Scientist: The target is a DUF3560 domain-containing protein from an unclassified Deinococcus, possibly just one domain of it: NMRKAVEEDKLADYWRGRALGAERRARQKSDPGVVRRRIGRLQEQLRVHERTLAQAPDNRYAQRWHEHLTLRIAFEEGRLASLNPEPFAPLTAYQKGDVVVHKRYGKCQVISVGRVNLKIRQLEGPTRGWEWAAPPHEVKPWTEPQPQPE

The starting binder is a 73-residue minibinder: QKKLSKKQEKKLKKAVKSLAKIGDTYPDSKKAQKLFKKAIKFLKKRASKLKSVAELEEVYSELFDNVAQQLNQ

Here is the predicted structure of the unmutated complex.
């Protein structure tokens, strides 16, 4: 059992390392995806302070953070624009049932359209059937090949 | 209909334990905990359709990479 426990710990460390490695690679790249995710985190923090201000408009702590986060988001949006990111279809372009292509996981089907993300299900690959919420900048509409006219 | 081999069962048990252990390292994140629980359920359900330990490892790797990207959001 000690040998088995050691092997299980090594497997857990391997998977933890893969998760941390993926996170580190995303942070180290100056690409639009990294900047978009950072903006999303800042917007989520901004919403927290907006809720505080809705209940306590004179809360000076929330006022200062709201101002800071607003400026920080504007800065990051400028950085995103300077990277000339590839455009992507907005959430309103999708509906339940659509087939999309995820840049990493291939063909997926839209299960529902959320406020910020698309809930999609993988149609192919080892994890076909797996569902998760993906941001719209990670997918493209899929178009079935058309027969060529003669 | 496929039954898991003893090798596949052993690997699946280790995989489930590993995902549960990793999920426990996020005690303050209900989203992470739910995500790892969902991943464990998916893996158990998928495992009955797999033919080899190698296929199980592929599902593992892809599932874990997807979970990791979601934790990065």
């Amino acid at each position: 059992n000690m040998r088995k426990a050691v092997e299980e710990d090594k497997l857990a460390d391997y998977w933890r390392g893969r998760a941390l490695g993926a996170e580190r690679r995303a942070r180290q790249k100056s690409d639009p995806g990294v900047v978009r995710r950072r903006i999303g985190r800042l917007q989520e923090q901004l919403r927290v302070h907006e809720r505080t201000l809705a209940q306590a408009p004179d809360n000076r702590y929330a006022q200062r953070w709201h101002e800071h986060l607003t400026l920080r988001i504007a800065f990051e949006e400028g950085r995103l624009a300077s990277l000339n990111p590839e455009p992507f279809a907005p959430l309103t372009a999708y509906q339940k049932g659509d087939v999309v292509v995820h840049k990493r996981y291939g063909k997926c089907q839209v299960i529902s359209v959320g406020r910020v993300n698309l809930k999609i299900r993988q149609l192919e690959g080892p994890t076909r059937g797996w569902e998760w919420a993906a941001p719209p900048h990670e997918v493209k509409p899929w178009t079935e090949p058309q027969p060529q006219p003669e | 209909q496929k039954k898991l081999s003893k090798k596949q069962e052993k690997k699946l048990k280790k995989a489930v334990k590993s995902l549960a252990k990793i999920g426990d390292t996020y005690p303050d994140s209900k989203k992470a905990q739910k995500l790892f629980k969902k991943a464990i359920k998916f893996l158990k359900k998928r495992a009955s359709k797999l033919k080899s330990v190698a296929e199980l490892e592929e599902v593992y790797s892809e599932l874990f990479d997807n979970v990791a990207q979601q934790l990065n959001q």

Where do they meet?

Colleague: The binder's second and third helices lie against target strands and loops. Binder L35, K38, F42, L63 and N66 gather around target W130, while E58, V59 and E62 touch target P126. Binder D65 forms a salt bridge with target R104. All structures and outcomes here are computed, and none has been tested by experiment.

Scientist: In the first step, does V to A at position 59 damage the interface?

Colleague: No, binding likely holds. Alanine in the third helix still touches target P126, as valine does, so a methyl group seems sufficient. The starting design remains the running best.

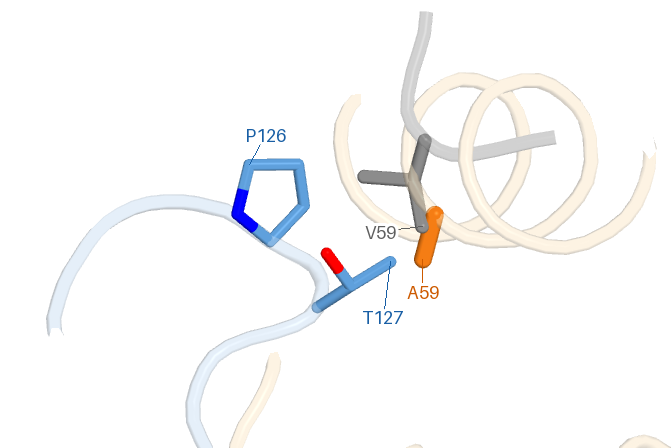
V to A at binder position 59 near target P126 and T127, with the old side chain gray, the new one orange and target residues blue. These views use one predicted model apiece and draw its polar contacts as dashes; the text goes by what most predictions agree on, which may be fewer bonds.

Scientist: Does F to Y at position 64 undermine what the running best does well?

Colleague: Yes, predicted binding falls. The phenylalanine only grazes target R16, and tyrosine finds no lasting contact. The binder shifts, losing D65's salt bridge, E62's contact with target P126 and N66's with target W132. The added hydroxyl seems to act indirectly.

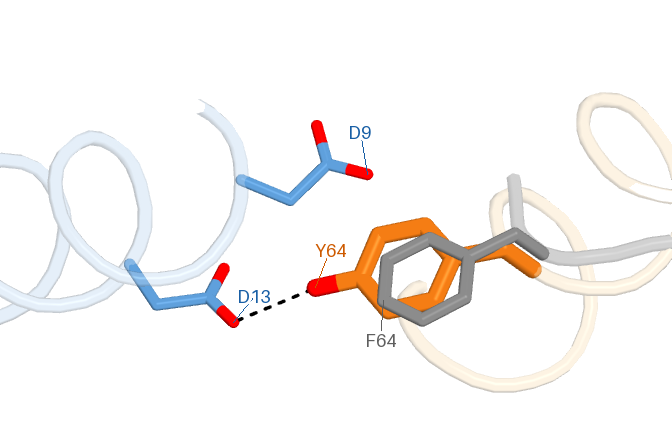
F to Y at position 64 near target D9 and D13, with the old binder overlaid on the new pose.

Scientist: Any binding penalty from K to D at position 17 with Q to K at 70?

Colleague: Yes, a predicted penalty, and the binder has no reliable placement. K17, in the first helix, has no stable target contact, whereas Q70 rests against target W132. Disturbing that contact could matter, but so could the charge reversal at 17.

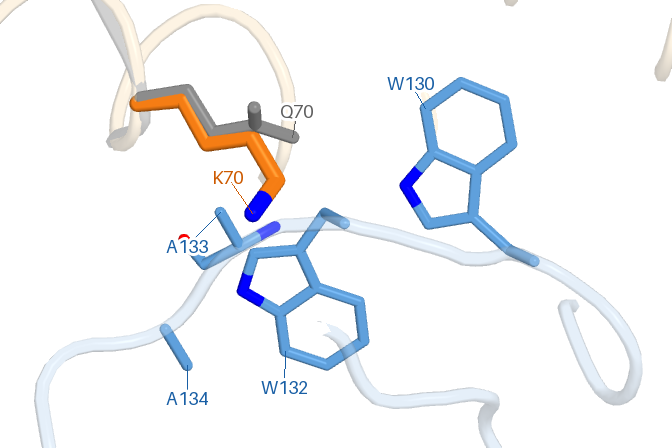
Q to K at position 70, overlaid on the earlier pose near target W130 and W132.

Scientist: Is binding preserved, improved or reduced following S to P at position 61 with N to I at 72?

Colleague: Sharply reduced in the prediction, with no convincing bound arrangement. Neither original residue holds the target. Proline lacks the backbone NH a helix needs, so it may distort the third helix, though isoleucine could contribute too.

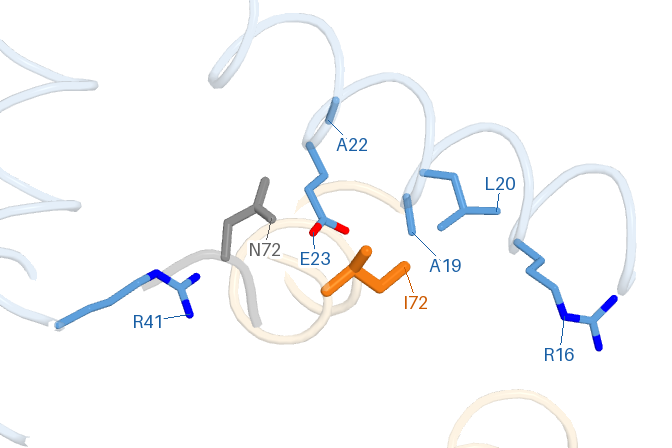
N to I at position 72, overlaid on the earlier pose near target A19, L20 and E23.

Scientist: Do N to H at position 66 and V to D at 67 damage the interface?

Colleague: Yes, binding likely suffers badly, and the placement becomes uncertain. N66 nestles among target Y105, W130 and W132 and hydrogen-bonds to W130, which V67 just brushes. Histidine may fit that space poorly, and aspartate brings charge to an aromatic patch.

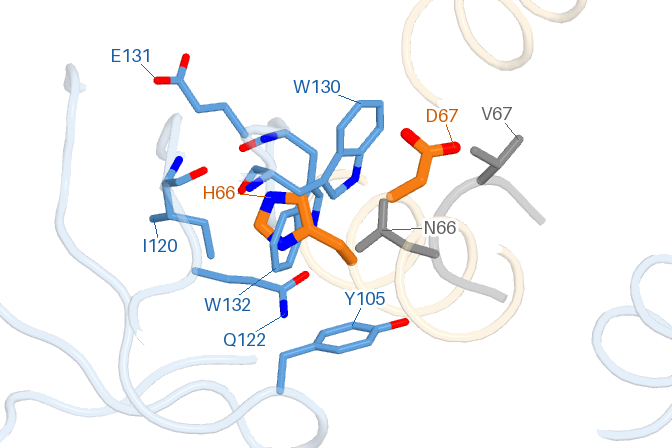
N to H at position 66 and V to D at 67, overlaid on the earlier pose near target Y105, W130 and W132.

Scientist: Do I to T at position 22 and Q to R at 69 undermine the running best?

Colleague: No, they are predicted to build on it. Q69 only skims target H102, Y105 and E138. The longer, positive arginine forms a salt bridge with E138 and lies against target R104 and Y105, despite the like charge of target K103 nearby. The binder shifts, and its Q73 also hydrogen-bonds to E138. Position 22 makes no steady contact either way, so arginine is the likelier cause, though it isn't isolated. Both mutations carry forward.

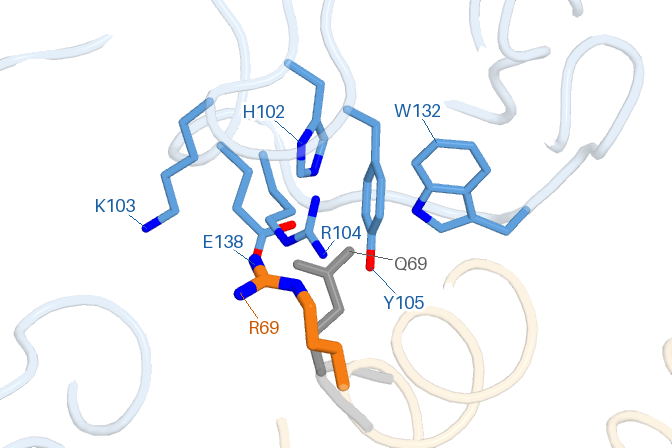
Q to R at position 69 among target K103, R104, Y105 and E138.

Scientist: Any penalty from A to H at position 39 with V to F at 59?

Colleague: Yes, a large predicted one, leaving no dependable pose. A39, in the second helix, sits at the edge of target W130, and V59 meets target P126. Both become rings, and either could crowd the interface.

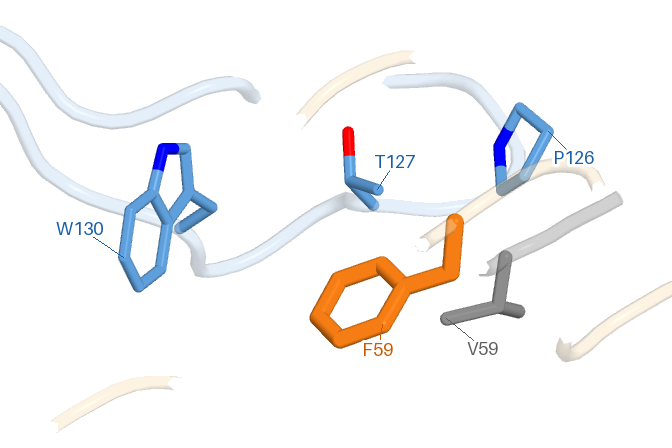
V to F at position 59, overlaid on the earlier pose near target P126, T127 and W130.

Scientist: How does binding fare following K to R at position 38 with V to Q at 67?

Colleague: It is expected to drop steeply, and the binding mode is unresolved. K38 lies on target W130 and hydrogen-bonds to the backbone of target E131. Arginine keeps the charge but changes the shape. This is also another polar replacement for V67, hinting that 67 prefers a nonpolar residue, though neither replacement comes alone.

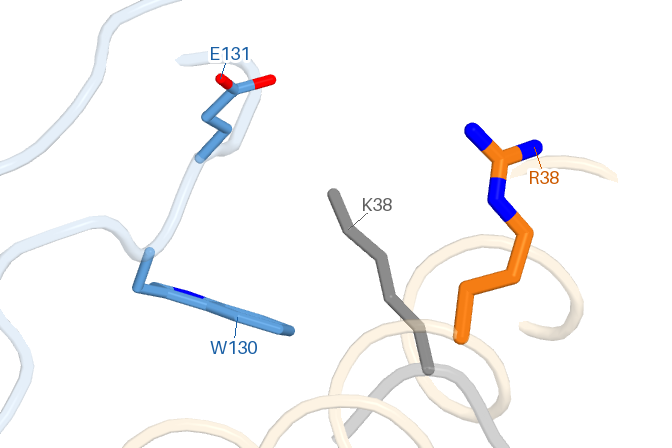
K to R at position 38, overlaid on the earlier pose beside target W130 and E131.

Scientist: Do Y to N at position 26 and A to F at 39 damage the interface?

Colleague: Yes, binding likely suffers greatly, with no trustworthy placement. Y26 is in a loop, without a regular target contact. As with histidine, a ring at 39 may lack room beside target W130, but losing Y26 could also unsettle the binder's fold.

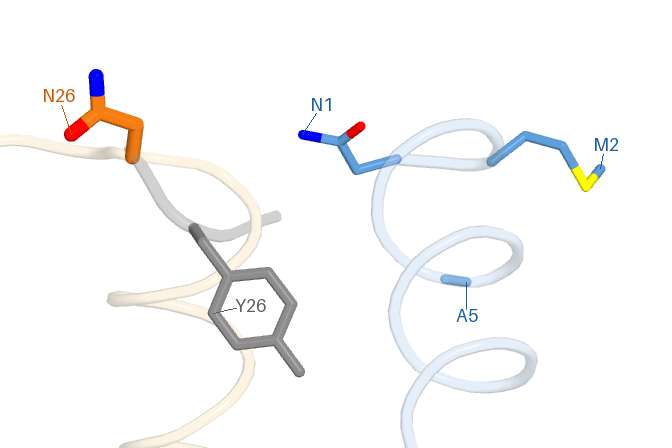
Y to N at position 26, with target N1, M2 and A5.

Scientist: Does E to S at position 57 undermine the running best?

Colleague: Yes, severely in the prediction, and the binder finds no clear position. E57 has no steady target contact, so the contacts don't explain this. Serine favors helices less than glutamate does and might weaken the third helix.

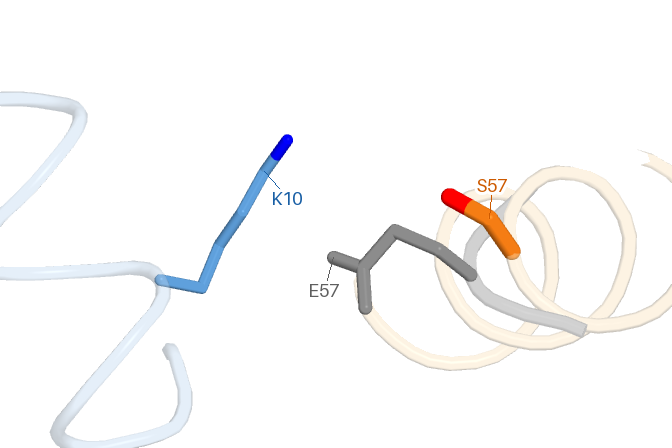
E to S at position 57, overlaid on the earlier pose near target K10.

Scientist: Any penalty from F to L at position 64?

Colleague: None; it's a predicted bonus. Neither residue keeps a contact with the target, but the binder repositions. D65 gains a hydrogen bond to target Y105, and R69 trades packing on target R104 for W132, while Q73 loses its bond to target E138. Given tyrosine's result, a smaller nonpolar side chain here may let the helix seat better. L64 joins the running best.

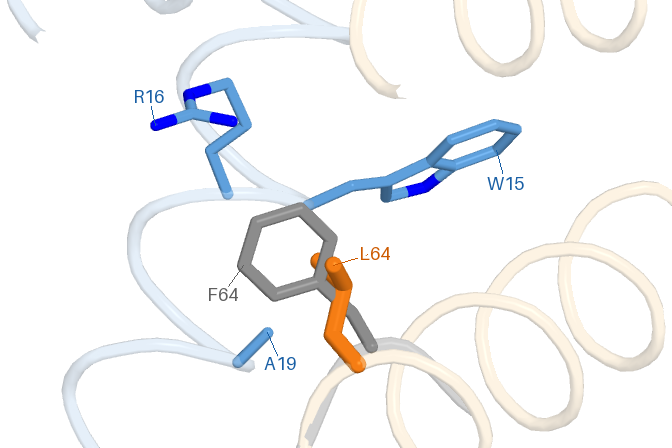
F to L at position 64 near target W15, R16 and A19, with the old binder overlaid on the new pose.

Scientist: Is binding preserved, improved or reduced following Y to F at position 60 with N to Y at 66?

Colleague: Greatly reduced, by the prediction. Position 60 stays clear of the target. Y66 still touches the three target aromatics, but hydrogen-bonds to target Q122 instead of W130. The binder moves, breaking the salt bridges from E62 to target R104 and from R69 to target E138, and taking R69 off W132. As with histidine, a ring at 66 may be too bulky, though the mutation at 60 could share responsibility.

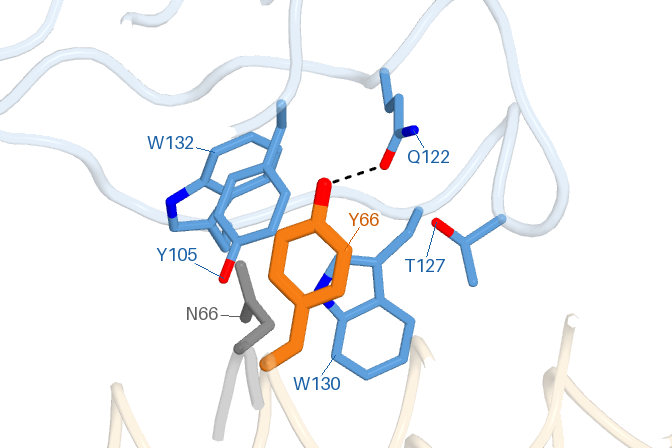
N to Y at position 66 among target Y105, Q122, W130 and W132.

Scientist: Do L to F at position 56 and A to N at 68 damage the interface?

Colleague: No, binding likely holds. Neither position engages the target, before or after. Binder E62 swaps its salt bridge for hydrogen bonds to target Q122 and T127, and N66's backbone bonds to target Y105, while L63 and R69 lose some packing. These changes seem to cancel, and the running best stands.

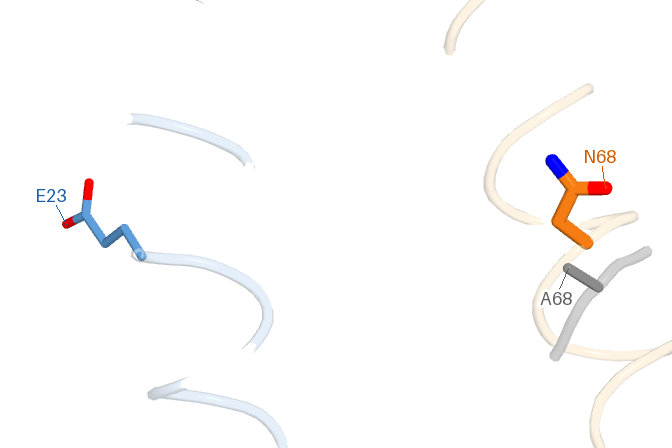
A to N at position 68 near target E23.

Scientist: Do S to Y at position 61 and D to S at 65 undermine the running best?

Colleague: Yes, modelled binding weakens. Serine keeps a hydrogen bond to target R104 but gives up aspartate's salt bridge and its bond to target Y105. Y61 reaches target H66 and E67, and the shifted binder makes further contacts with E67 while R69 leaves target W132. The new contacts apparently don't repay the losses.

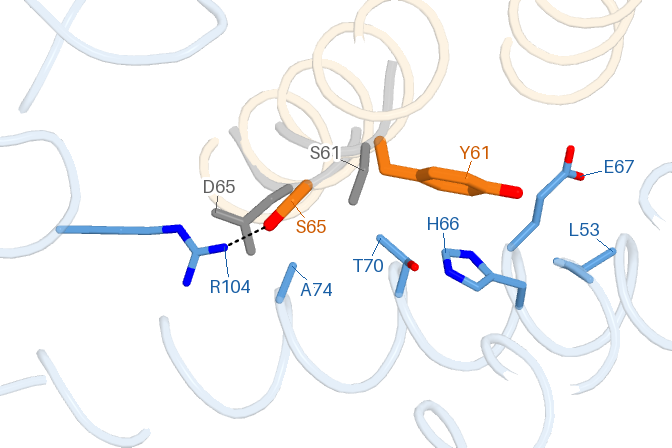
D to S at position 65 and S to Y at 61 with target H66, E67 and R104, the old binder overlaid on the new pose.

Scientist: Any penalty from T to K at position 25 with S to L at 61?

Colleague: None; the prediction improves. The pose shifts, yet neither position has a steady target contact before or after, so the reason is unclear. Lysine and leucine both favor helices more than the residues they replace, which might steady the first and third helices. Both carry forward.

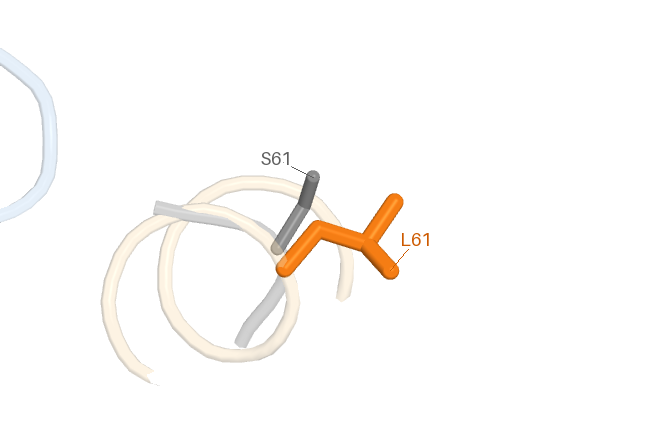
S to L at position 61, with the old binder overlaid on the new pose and no target residue close enough to draw.

Scientist: What happens to binding following A to K at position 54 with E to L at 58?

Colleague: It is predicted to be preserved. Leucine touches target P126 as glutamate does, suggesting that contact needs no charge. Binder K54 newly reaches target A54, while binder N66 loses a hydrogen bond to target Y105. The running best is unchanged.

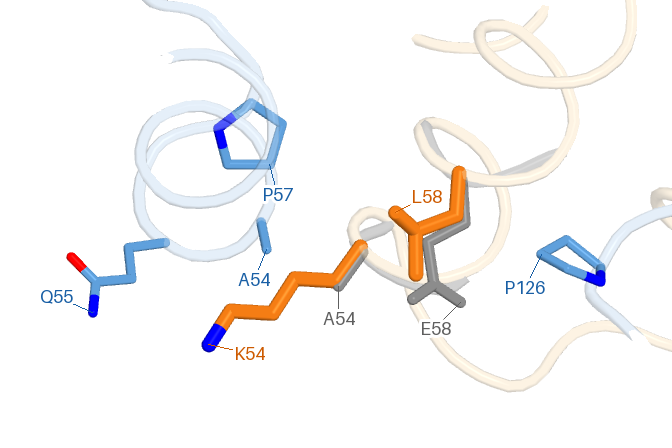
A to K at position 54 and E to L at 58, with target A54, Q55, P57 and P126.

Scientist: Does K to E at position 51 damage the interface?

Colleague: Yes, binding likely suffers. This loop position stays away from the target with either charge, yet E62 loses its salt bridge to target R104 and R69 leaves target W132, while Q73 picks up target R37. Any effect of the reversal is presumably indirect, and K51 stays.

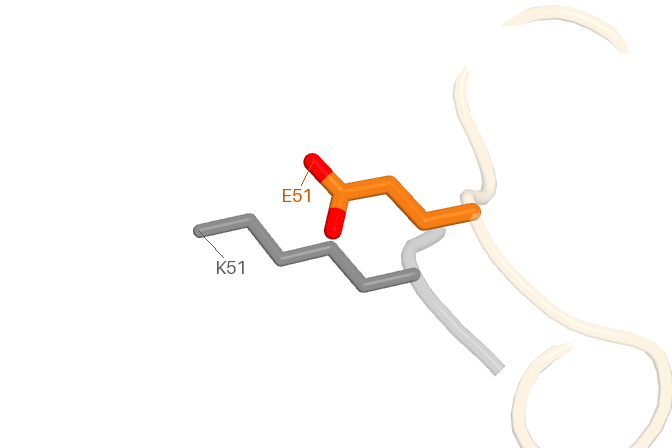
K to E at position 51, with no target residue close enough to draw.

Scientist: Which design is best overall?

Colleague: The one carrying T22, K25, L61, L64 and R69. Its modelled interface is confident, and its predicted binding is far better than the start's: QKKLSKKQEKKLKKAVKSLAKTGDKYPDSKKAQKLFKKAIKFLKKRASKLKSVAELEEVYLELLDNVARQLNQ

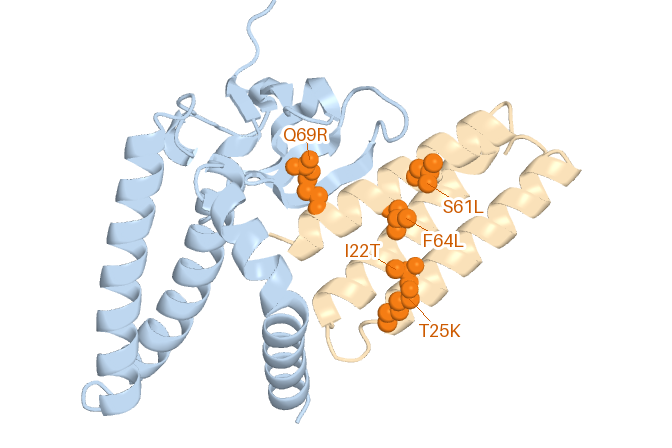
The final complex, with the target pale blue, the binder pale orange and side chains that differ from the start as orange spheres.

Scientist: So what does this target want from a binder?

Colleague: The predictions favor covering target W130 with binder F42, L63 and the long chain of K38, with a compact hydrogen-bonding N66 among target Y105, W130 and W132, and Q70 on W132. Binder K38 and R46 also bond to the target's backbone. Charges should be complementary: acidic E62 and D65 for target R104, and a long, basic R69 for target E138. Beside target P126, position 58 tolerates leucine and 59 alanine.

Away from the contacts, the predictions favor leucine at 64 and keeping E57 and K51. They argue against tyrosine at 64 and, less certainly because these mutations come in pairs, against rings at 39, 59 or 66, polar residues at 67, losing the acid at 65, and proline within the third helix.